Q: The target is a heme-binding protein from Pseudomonadota.

Target sequence: MTGRSRLFGGLALAVMLPATGANAAQELTLDMAETMADACYARAVEAGWLPVNITILDDGGNLKYFRRMDDAFIGSIQISQLKAKTSAMLPFSTRFVGDEIAYKDPAKPHGIQHVPGVVVFPGGLPIKLADGTPIGSIGISGATADQDEECAQAAIDAIADALQ

Starting binder: MLSEEEKDYVIAMAISGAGVLYIKNMSEEKRKELFDEIDEAGETLESAVEIVKKHIPDFNLEKFGKFLLKRSKFFDPKFENMIKELLKKNS

Predicted complex (target, then binder):
Amino acid sequence: MTGRSRLFGGLALAVMLPATGANAAQELTLDMAETMADACYARAVEAGWLPVNITILDDGGNLKYFRRMDDAFIGSIQISQLKAKTSAMLPFSTRFVGDEIAYKDPAKPHGIQHVPGVVVFPGGLPIKLADGTPIGSIGISGATADQDEECAQAAIDAIADALQ
Amino acid sequence: MLSEEEKDYVIAMAISGAGVLYIKNMSEEKRKELFDEIDEAGETLESAVEIVKKHIPDFNLEKFGKFLLKRSKFFDPKFENMIKELLKKNS
Repeated sequence: MTGRSRLFGGLALAVMLPATGANAAQELTLDMAETMADACYARAVEAGWLPVNITILDDGGNLKYFRRMDDAFIGSIQISQLKAKTSAMLPFSTRFVGDEIAYKDPAKPHGIQHVPGVVVFPGGLPIKLADGTPIGSIGISGATADQDEECAQAAIDAIADALQ
Repeated sequence: MLSEEEKDYVIAMAISGAGVLYIKNMSEEKRKELFDEIDEAGETLESAVEIVKKHIPDFNLEKFGKFLLKRSKFFDPKFENMIKELLKKNS
């Protein structure tokens, strides 16, 4: 049985993308944030670290993505958020803020650590394009501070091609 | 007149702007000198900006001010207005 098929005119798919905004600043996308979280998660599991909370903020300091590993300490949720906010506001690692700004002279404590929400121990990193433009931040908390920072760095390394 | 907390925010903003825009080509020694001077003498937004300008040969106020405007929302809305006023006076 051959049914007559009527070909209603083929859709001429005019896939004319508008002229690219070739110089538009890259933004931190959800796909980038999920890739970052997956990389940190995988690193923490492979290394056998205590479970972590992963906070990723955009360049405005707004929450972009959050992931809590099972059994991650509830108290470290807020700490991961504070680490990310610190690295968004002061687009340096929270280690650098601690070592180079807050504690450079223990006899004269720097006021930066008194700014509400600033944390000065490792686990926060800025997310920067290759030209140094900050587009967001990541904060990790739940393992040791050094492990938290390593997790954050693994996350950034996982999207290195997108930061070009 | 700024409160002590507000002065701490001014210092944070100046360090953020200098660090992102200009610090890449500074030696560690010159970077510490800049940050120490901001910390010690940055009591107003204007004085903190003058300290950065003194240390940075290619300092551009419009570039610096636009960067700070993007960050001002992490602090207090009054700093957005202060930065806008600074840019108007020096444009």

A: All structures here, and all verdicts on whether binding rises, falls or holds, are computed rather than measured.

Q: What happens on changing the binder's lysine 32 to histidine? In helix 2, the lysine only grazes the target's Glu100.

A: This is expected to help, and the mutant becomes the current lead. The histidine hydrogen-bonds to Glu100 and rests against the target's Lys104. A shorter, mostly uncharged side chain may suit a spot between opposite charges.

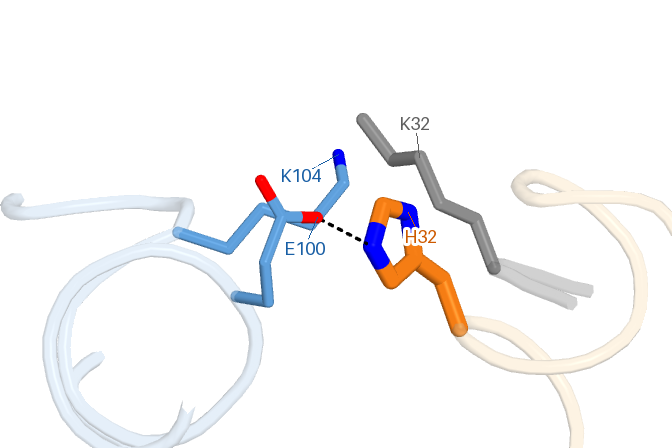
Lysine 32 to histidine near Glu100 and Lys104, with the old side chain gray, the new one orange and target residues blue. Only one of the repeated predictions is pictured each time, with dashes for its possible hydrogen bonds; some don't hold up in repeat predictions, and the text doesn't count them.

Q: And valine 20 to methionine, in helix 1? The valine sits against the target's Pro91 and Pro134.

A: It ranks lower than the current lead. Methionine keeps both prolines and reaches the target's Lys128, Gly132 and Thr133, but the binder's Arg31 leaves the target's Phe96. The longer chain may disturb the fit.

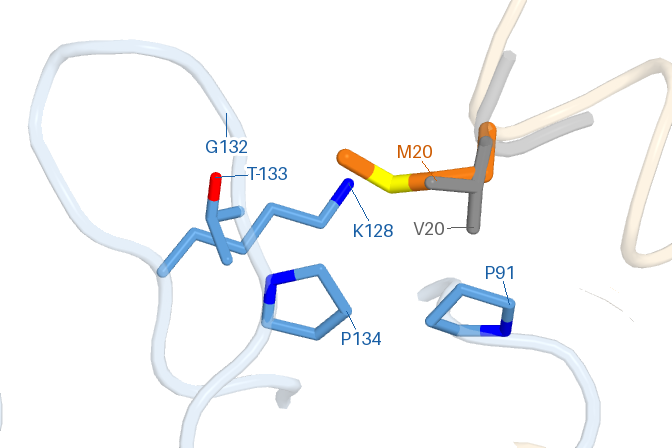
Valine 20 to methionine, with target Pro91, Lys128, Gly132, Thr133 and Pro134.

Q: Tyrosine 9, also in helix 1, lies on the target's Val115 and Pro116. What about tyrosine 9 to phenylalanine?

A: That is computed to be unfavorable. The ring keeps both partners, yet the binder's Glu5, Asp8 and Ala12 lose contacts with the same patch. The hydroxyl may help seat the helix indirectly.

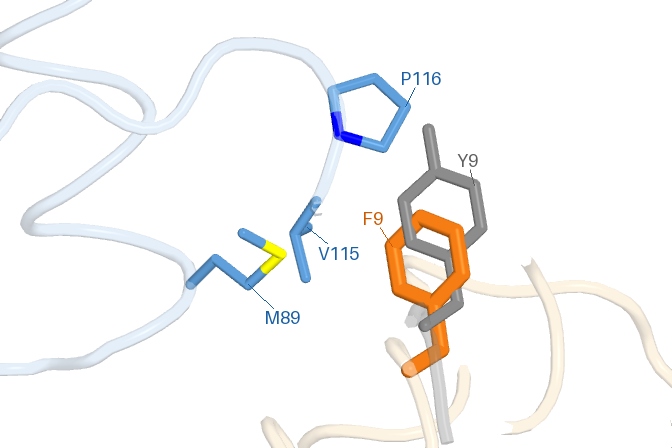
Tyrosine 9 to phenylalanine, with target Met89, Val115 and Pro116.

Q: How does glutamate 5 to isoleucine fare with phenylalanine 35 to methionine? Glu5 touches the target's Pro116. Phe35 meets the target's Phe96 and Ile101, and its backbone hydrogen-bonds to His110 there.

A: The mutant is far less likely to bind, by the model, and has no reliable placement. Losing an aromatic ring from a hydrophobic patch could be costly, but either mutation may be responsible.

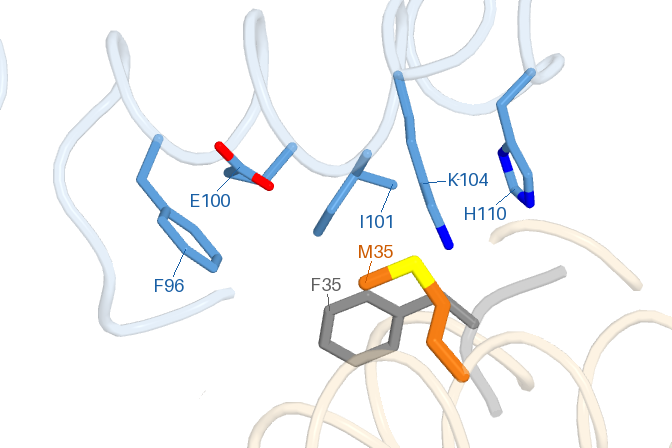
Phenylalanine 35 to methionine, with target Phe96, Ile101 and His110.

Q: What about aspartate 8 to asparagine? This helix 1 aspartate contacts the target's His114 and Val115.

A: It is expected to hurt. Asparagine touches the target's Gly111 instead, and the binder's Glu5 and Ala12 lose their contacts. Since the shape hardly changes, charge or hydrogen-bonding preference probably matters here.

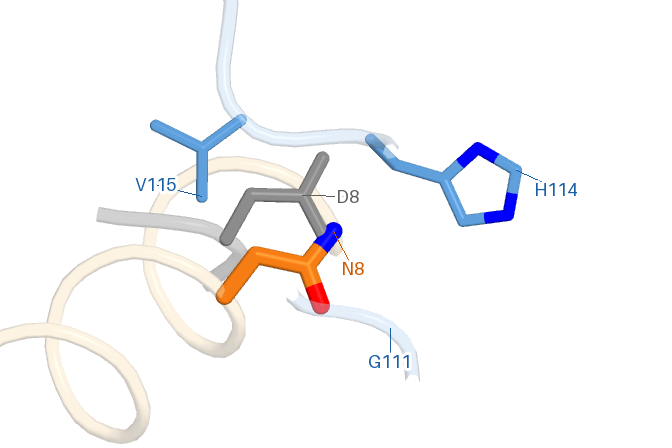
Aspartate 8 to asparagine, with target Gly111, His114 and Val115.

Q: Arginine 31, in helix 2, lies against the target's Phe96 and forms a salt bridge with its Glu100. How does arginine 31 to lysine compare?

A: It ranks lower. Lysine is still positive but makes no lasting contact with the target. Arginine's reach and flat guanidinium group probably let it serve a ring and a carboxylate at once.

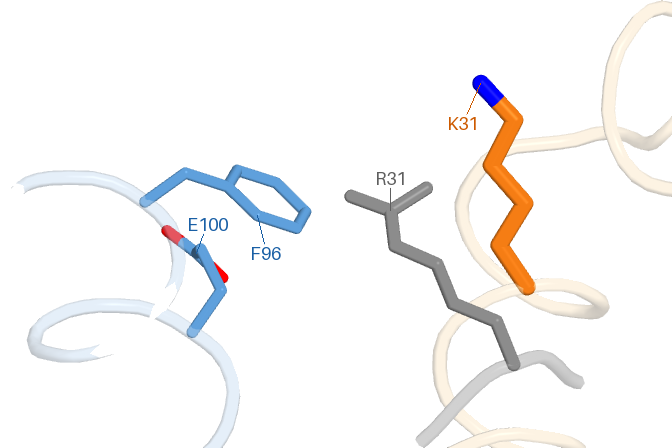
Arginine 31 to lysine, with target Phe96 and Glu100.

Q: What comes of aspartate 8 to glutamate plus phenylalanine 74 to glutamate? Asp8 touches the target's His114 and Val115, while Phe74, in helix 4, covers its Gly60, Gly61, Ala88 and Met89.

A: The pair is predicted to be very damaging, and the model cannot dock it with confidence. Burying a charge against that largely nonpolar surface is a plausible cause, though the longer acid at position 8 may contribute.

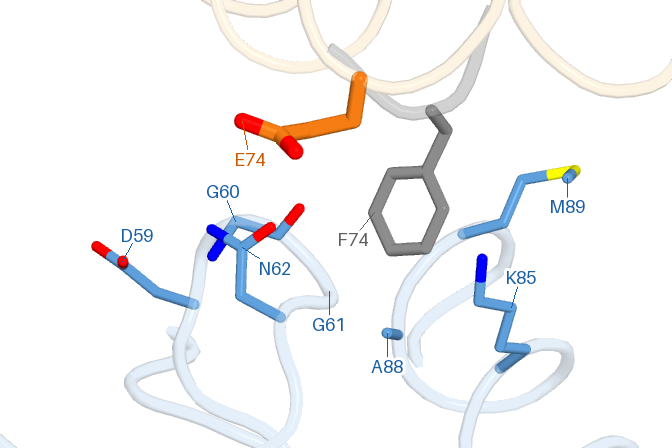
Phenylalanine 74 to glutamate, with target Gly60, Gly61, Ala88 and Met89.

Q: And glutamate 28 to histidine? In helix 2, the glutamate sits near another negative charge, the target's Glu100.

A: The mutant is less likely to bind, by the model. Histidine does hydrogen-bond to Glu100, but the binder's Asp8 and Ala12 leave the target's Val115, and its Ser16 loses a hydrogen bond to the target's Met89 backbone. Those distant losses may outweigh the local gain.

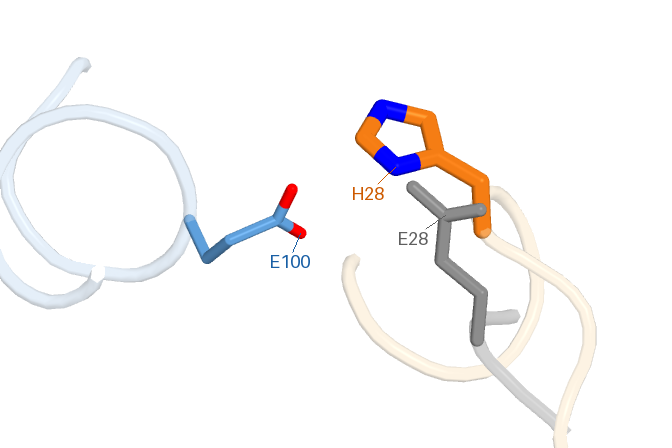
Glutamate 28 to histidine, with target Glu100.

Q: What about aspartate 8 to asparagine with phenylalanine 35 to tyrosine? Asp8 meets the target's His114 and Val115, and Phe35 its Phe96, Ile101 and His110.

A: This ranks far lower. Asn8 again shifts to the target's Gly111, while Tyr35 keeps the hydrophobic contacts but lacks the backbone bond to His110. The asparagine alone loses that bond too, at a smaller predicted cost, so the added hydroxyl probably brings its own penalty.

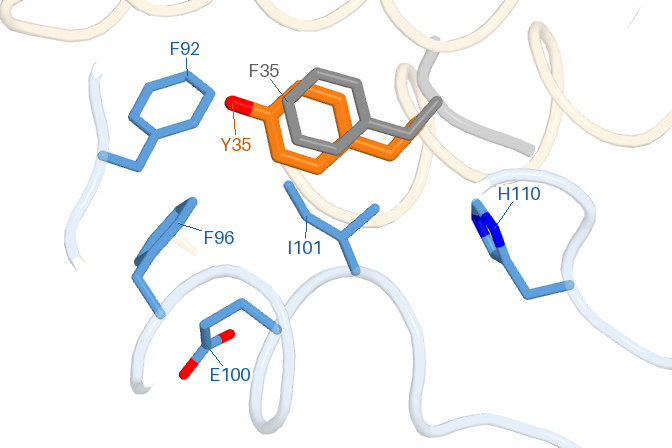
Phenylalanine 35 to tyrosine, with target Phe96, Ile101 and His110.

Q: How about aspartate 36 to glutamate with serine 72 to alanine? Asp36, in helix 2, just brushes the target's His110, and Ser72, in helix 4, has no persistent partner on the target.

A: Together they are predicted to be advantageous, and the current lead now carries both, along with His32. Glu36 forms a salt bridge with the target's Lys108, and the binder's Glu28 gains one with Lys104, although His32 loses its hydrogen bond. Ala72 stays clear of the target. Glutamate's extra reach may help, as may alanine's preference for helices, but their effects cannot be separated.

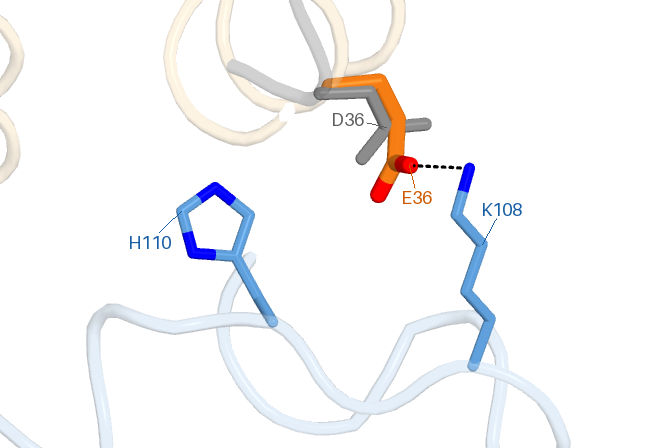
Aspartate 36 to glutamate, with target Lys108 and His110.

Q: Alanine 12, in helix 1, touches the target's Val115. What does alanine 12 to tyrosine do?

A: It is expected to hurt badly, and no dependable complex emerges. The helix probably lies too close to the target here to admit a large ring.

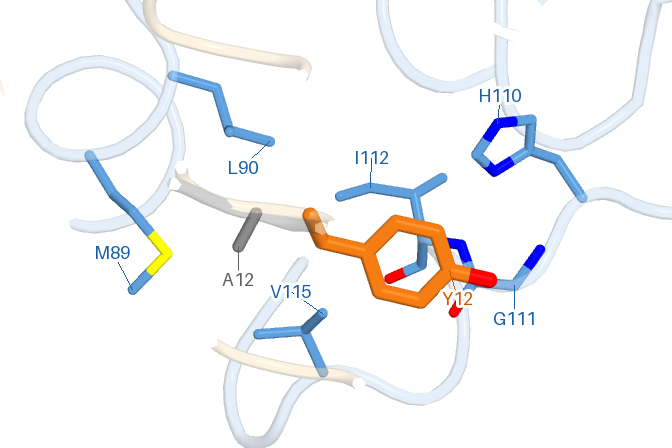
Alanine 12 to tyrosine, laid onto the earlier design's pose, with target Leu90, Ile112 and Val115.

Q: And phenylalanine 74 to methionine? In the current lead, the ring contacts the target's Gly61, Lys85, Ala88 and Met89.

A: This is computed to be favorable, and it is carried forward. Methionine keeps Gly61, Ala88 and Met89, trading Lys85 for Gly60. A flexible hydrophobic chain may follow this surface better than a rigid ring, although other contacts shift too.

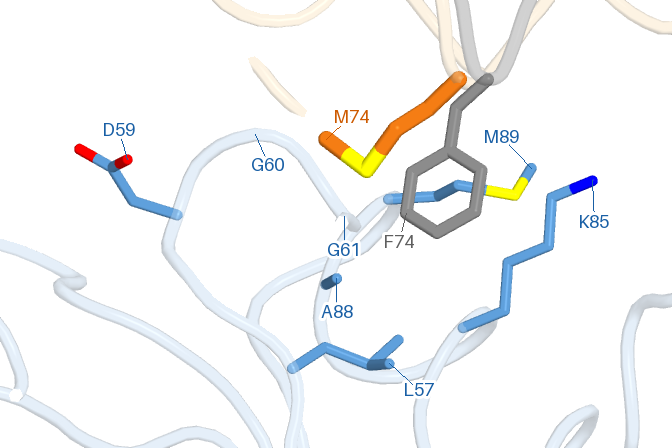
Phenylalanine 74 to methionine, with target Gly60, Gly61, Lys85, Ala88 and Met89.

Q: What about arginine 71 to isoleucine? This helix 4 arginine makes only glancing contact with the target's Asp59, Ala88 and Pro134.

A: The mutant is much less likely to bind, by the model, and its position on the target becomes uncertain. Such faint contacts do not explain so large a drop, though positive charge near Asp59 might matter.

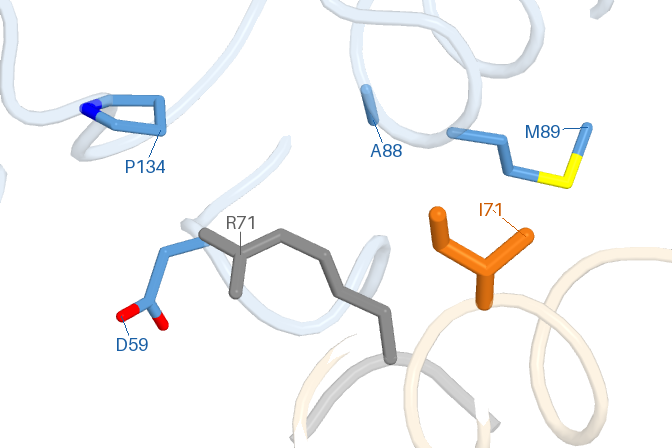
Arginine 71 to isoleucine, with target Asp59, Ala88, Met89 and Pro134.

Q: Glutamate 28 remains near the target's Glu100 and now pairs with its Lys104. How does glutamate 28 to leucine fare?

A: It is computed to be unfavorable. Leucine nestles against the target's Phe96 and Glu100 but cannot form the salt bridge. That may be part of the cost, although histidine also ranks lower in a design without that bridge.

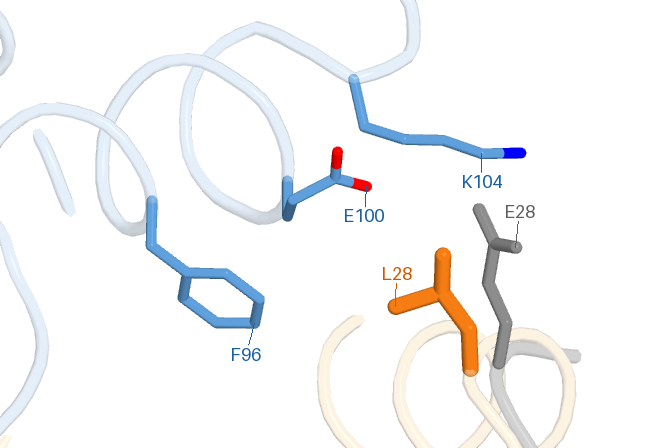
Glutamate 28 to leucine, with target Phe96, Glu100 and Lys104.

Q: What happens with tyrosine 9 to arginine and aspartate 39 to valine? Tyr9 rests on the target's Val115 and Pro116. Asp39, in helix 2, touches the target's His110 and hydrogen-bonds to its Gly111 backbone.

A: The combination is predicted to be severely damaging, and the binder shifts on the target. Arg9 finds no stable partner, and the binder's Glu5, Asp8 and Ala12 lose contacts nearby. Val39 keeps His110, but its side chain cannot hydrogen-bond. Both losses could contribute.

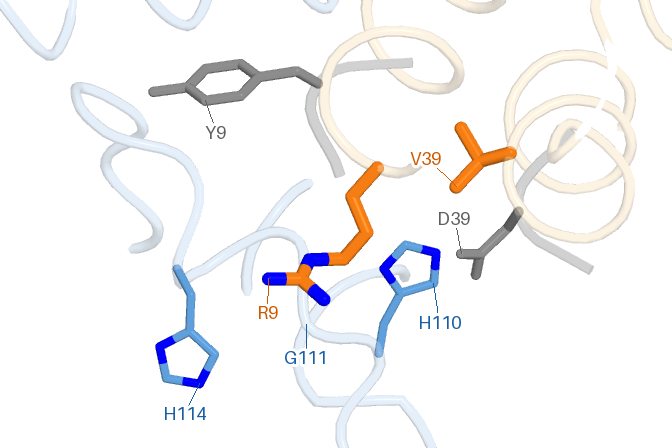
Tyrosine 9 to arginine and aspartate 39 to valine, with the old binder laid onto the new pose, near target His110, Gly111 and His114.

Q: And glutamate 28 to phenylalanine with methionine 74 to asparagine? Glu28 lies by the target's Glu100 and bridges to its Lys104, while Met74 covers its Gly60, Gly61, Ala88 and Met89.

A: The mutant ranks much lower, with no trustworthy binding arrangement. It gives up both a salt bridge and a hydrophobic side chain, and either loss could be to blame.

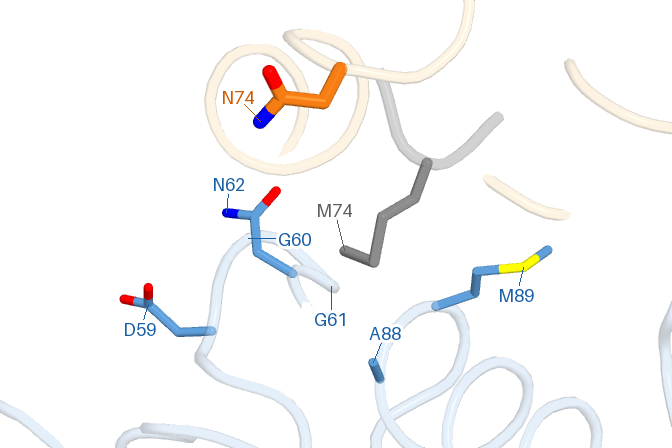
Methionine 74 to asparagine, laid onto the earlier design's pose, with target Gly60, Gly61, Ala88 and Met89.

Q: Which design is best overall?

A: It is the one carrying lysine 32 to histidine, aspartate 36 to glutamate, serine 72 to alanine and phenylalanine 74 to methionine. It ranks far higher than the start, with a confidently predicted interface.

Final binder: MLSEEEKDYVIAMAISGAGVLYIKNMSEEKRHELFEEIDEAGETLESAVEIVKKHIPDFNLEKFGKFLLKRAKMFDPKFENMIKELLKKNS

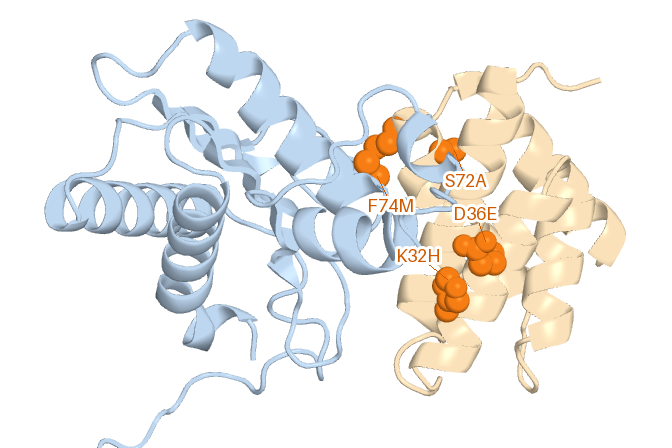
The final complex, with the target pale blue, the binder pale orange and side chains that differ from the start as orange spheres.

Q: What does this target want from a binder?

A: On helix 1, the predictions favor Asp8, Tyr9 and a small residue at 12 against the target's His114, Val115 and Pro116, with compact Val20 between its Pro91 and Pro134.

On helix 2, they favor Arg31 across the target's Phe96 and Glu100, His32 beside its Lys104, and Glu28 despite the neighboring like charge. Phe35 on the target's Ile101, Glu36 reaching its Lys108 and Asp39 at its Gly111 backbone also look useful, though the evidence comes from paired mutations.

On helix 4, they favor keeping Arg71 and placing a flexible hydrophobic chain at 74, over the target's Gly60, Gly61, Ala88 and Met89.

The predictions argue against bulk at 12 or 20, against even conservative swaps at 8, 9 and 31, and, less certainly, against polar side chains at 35 or 74.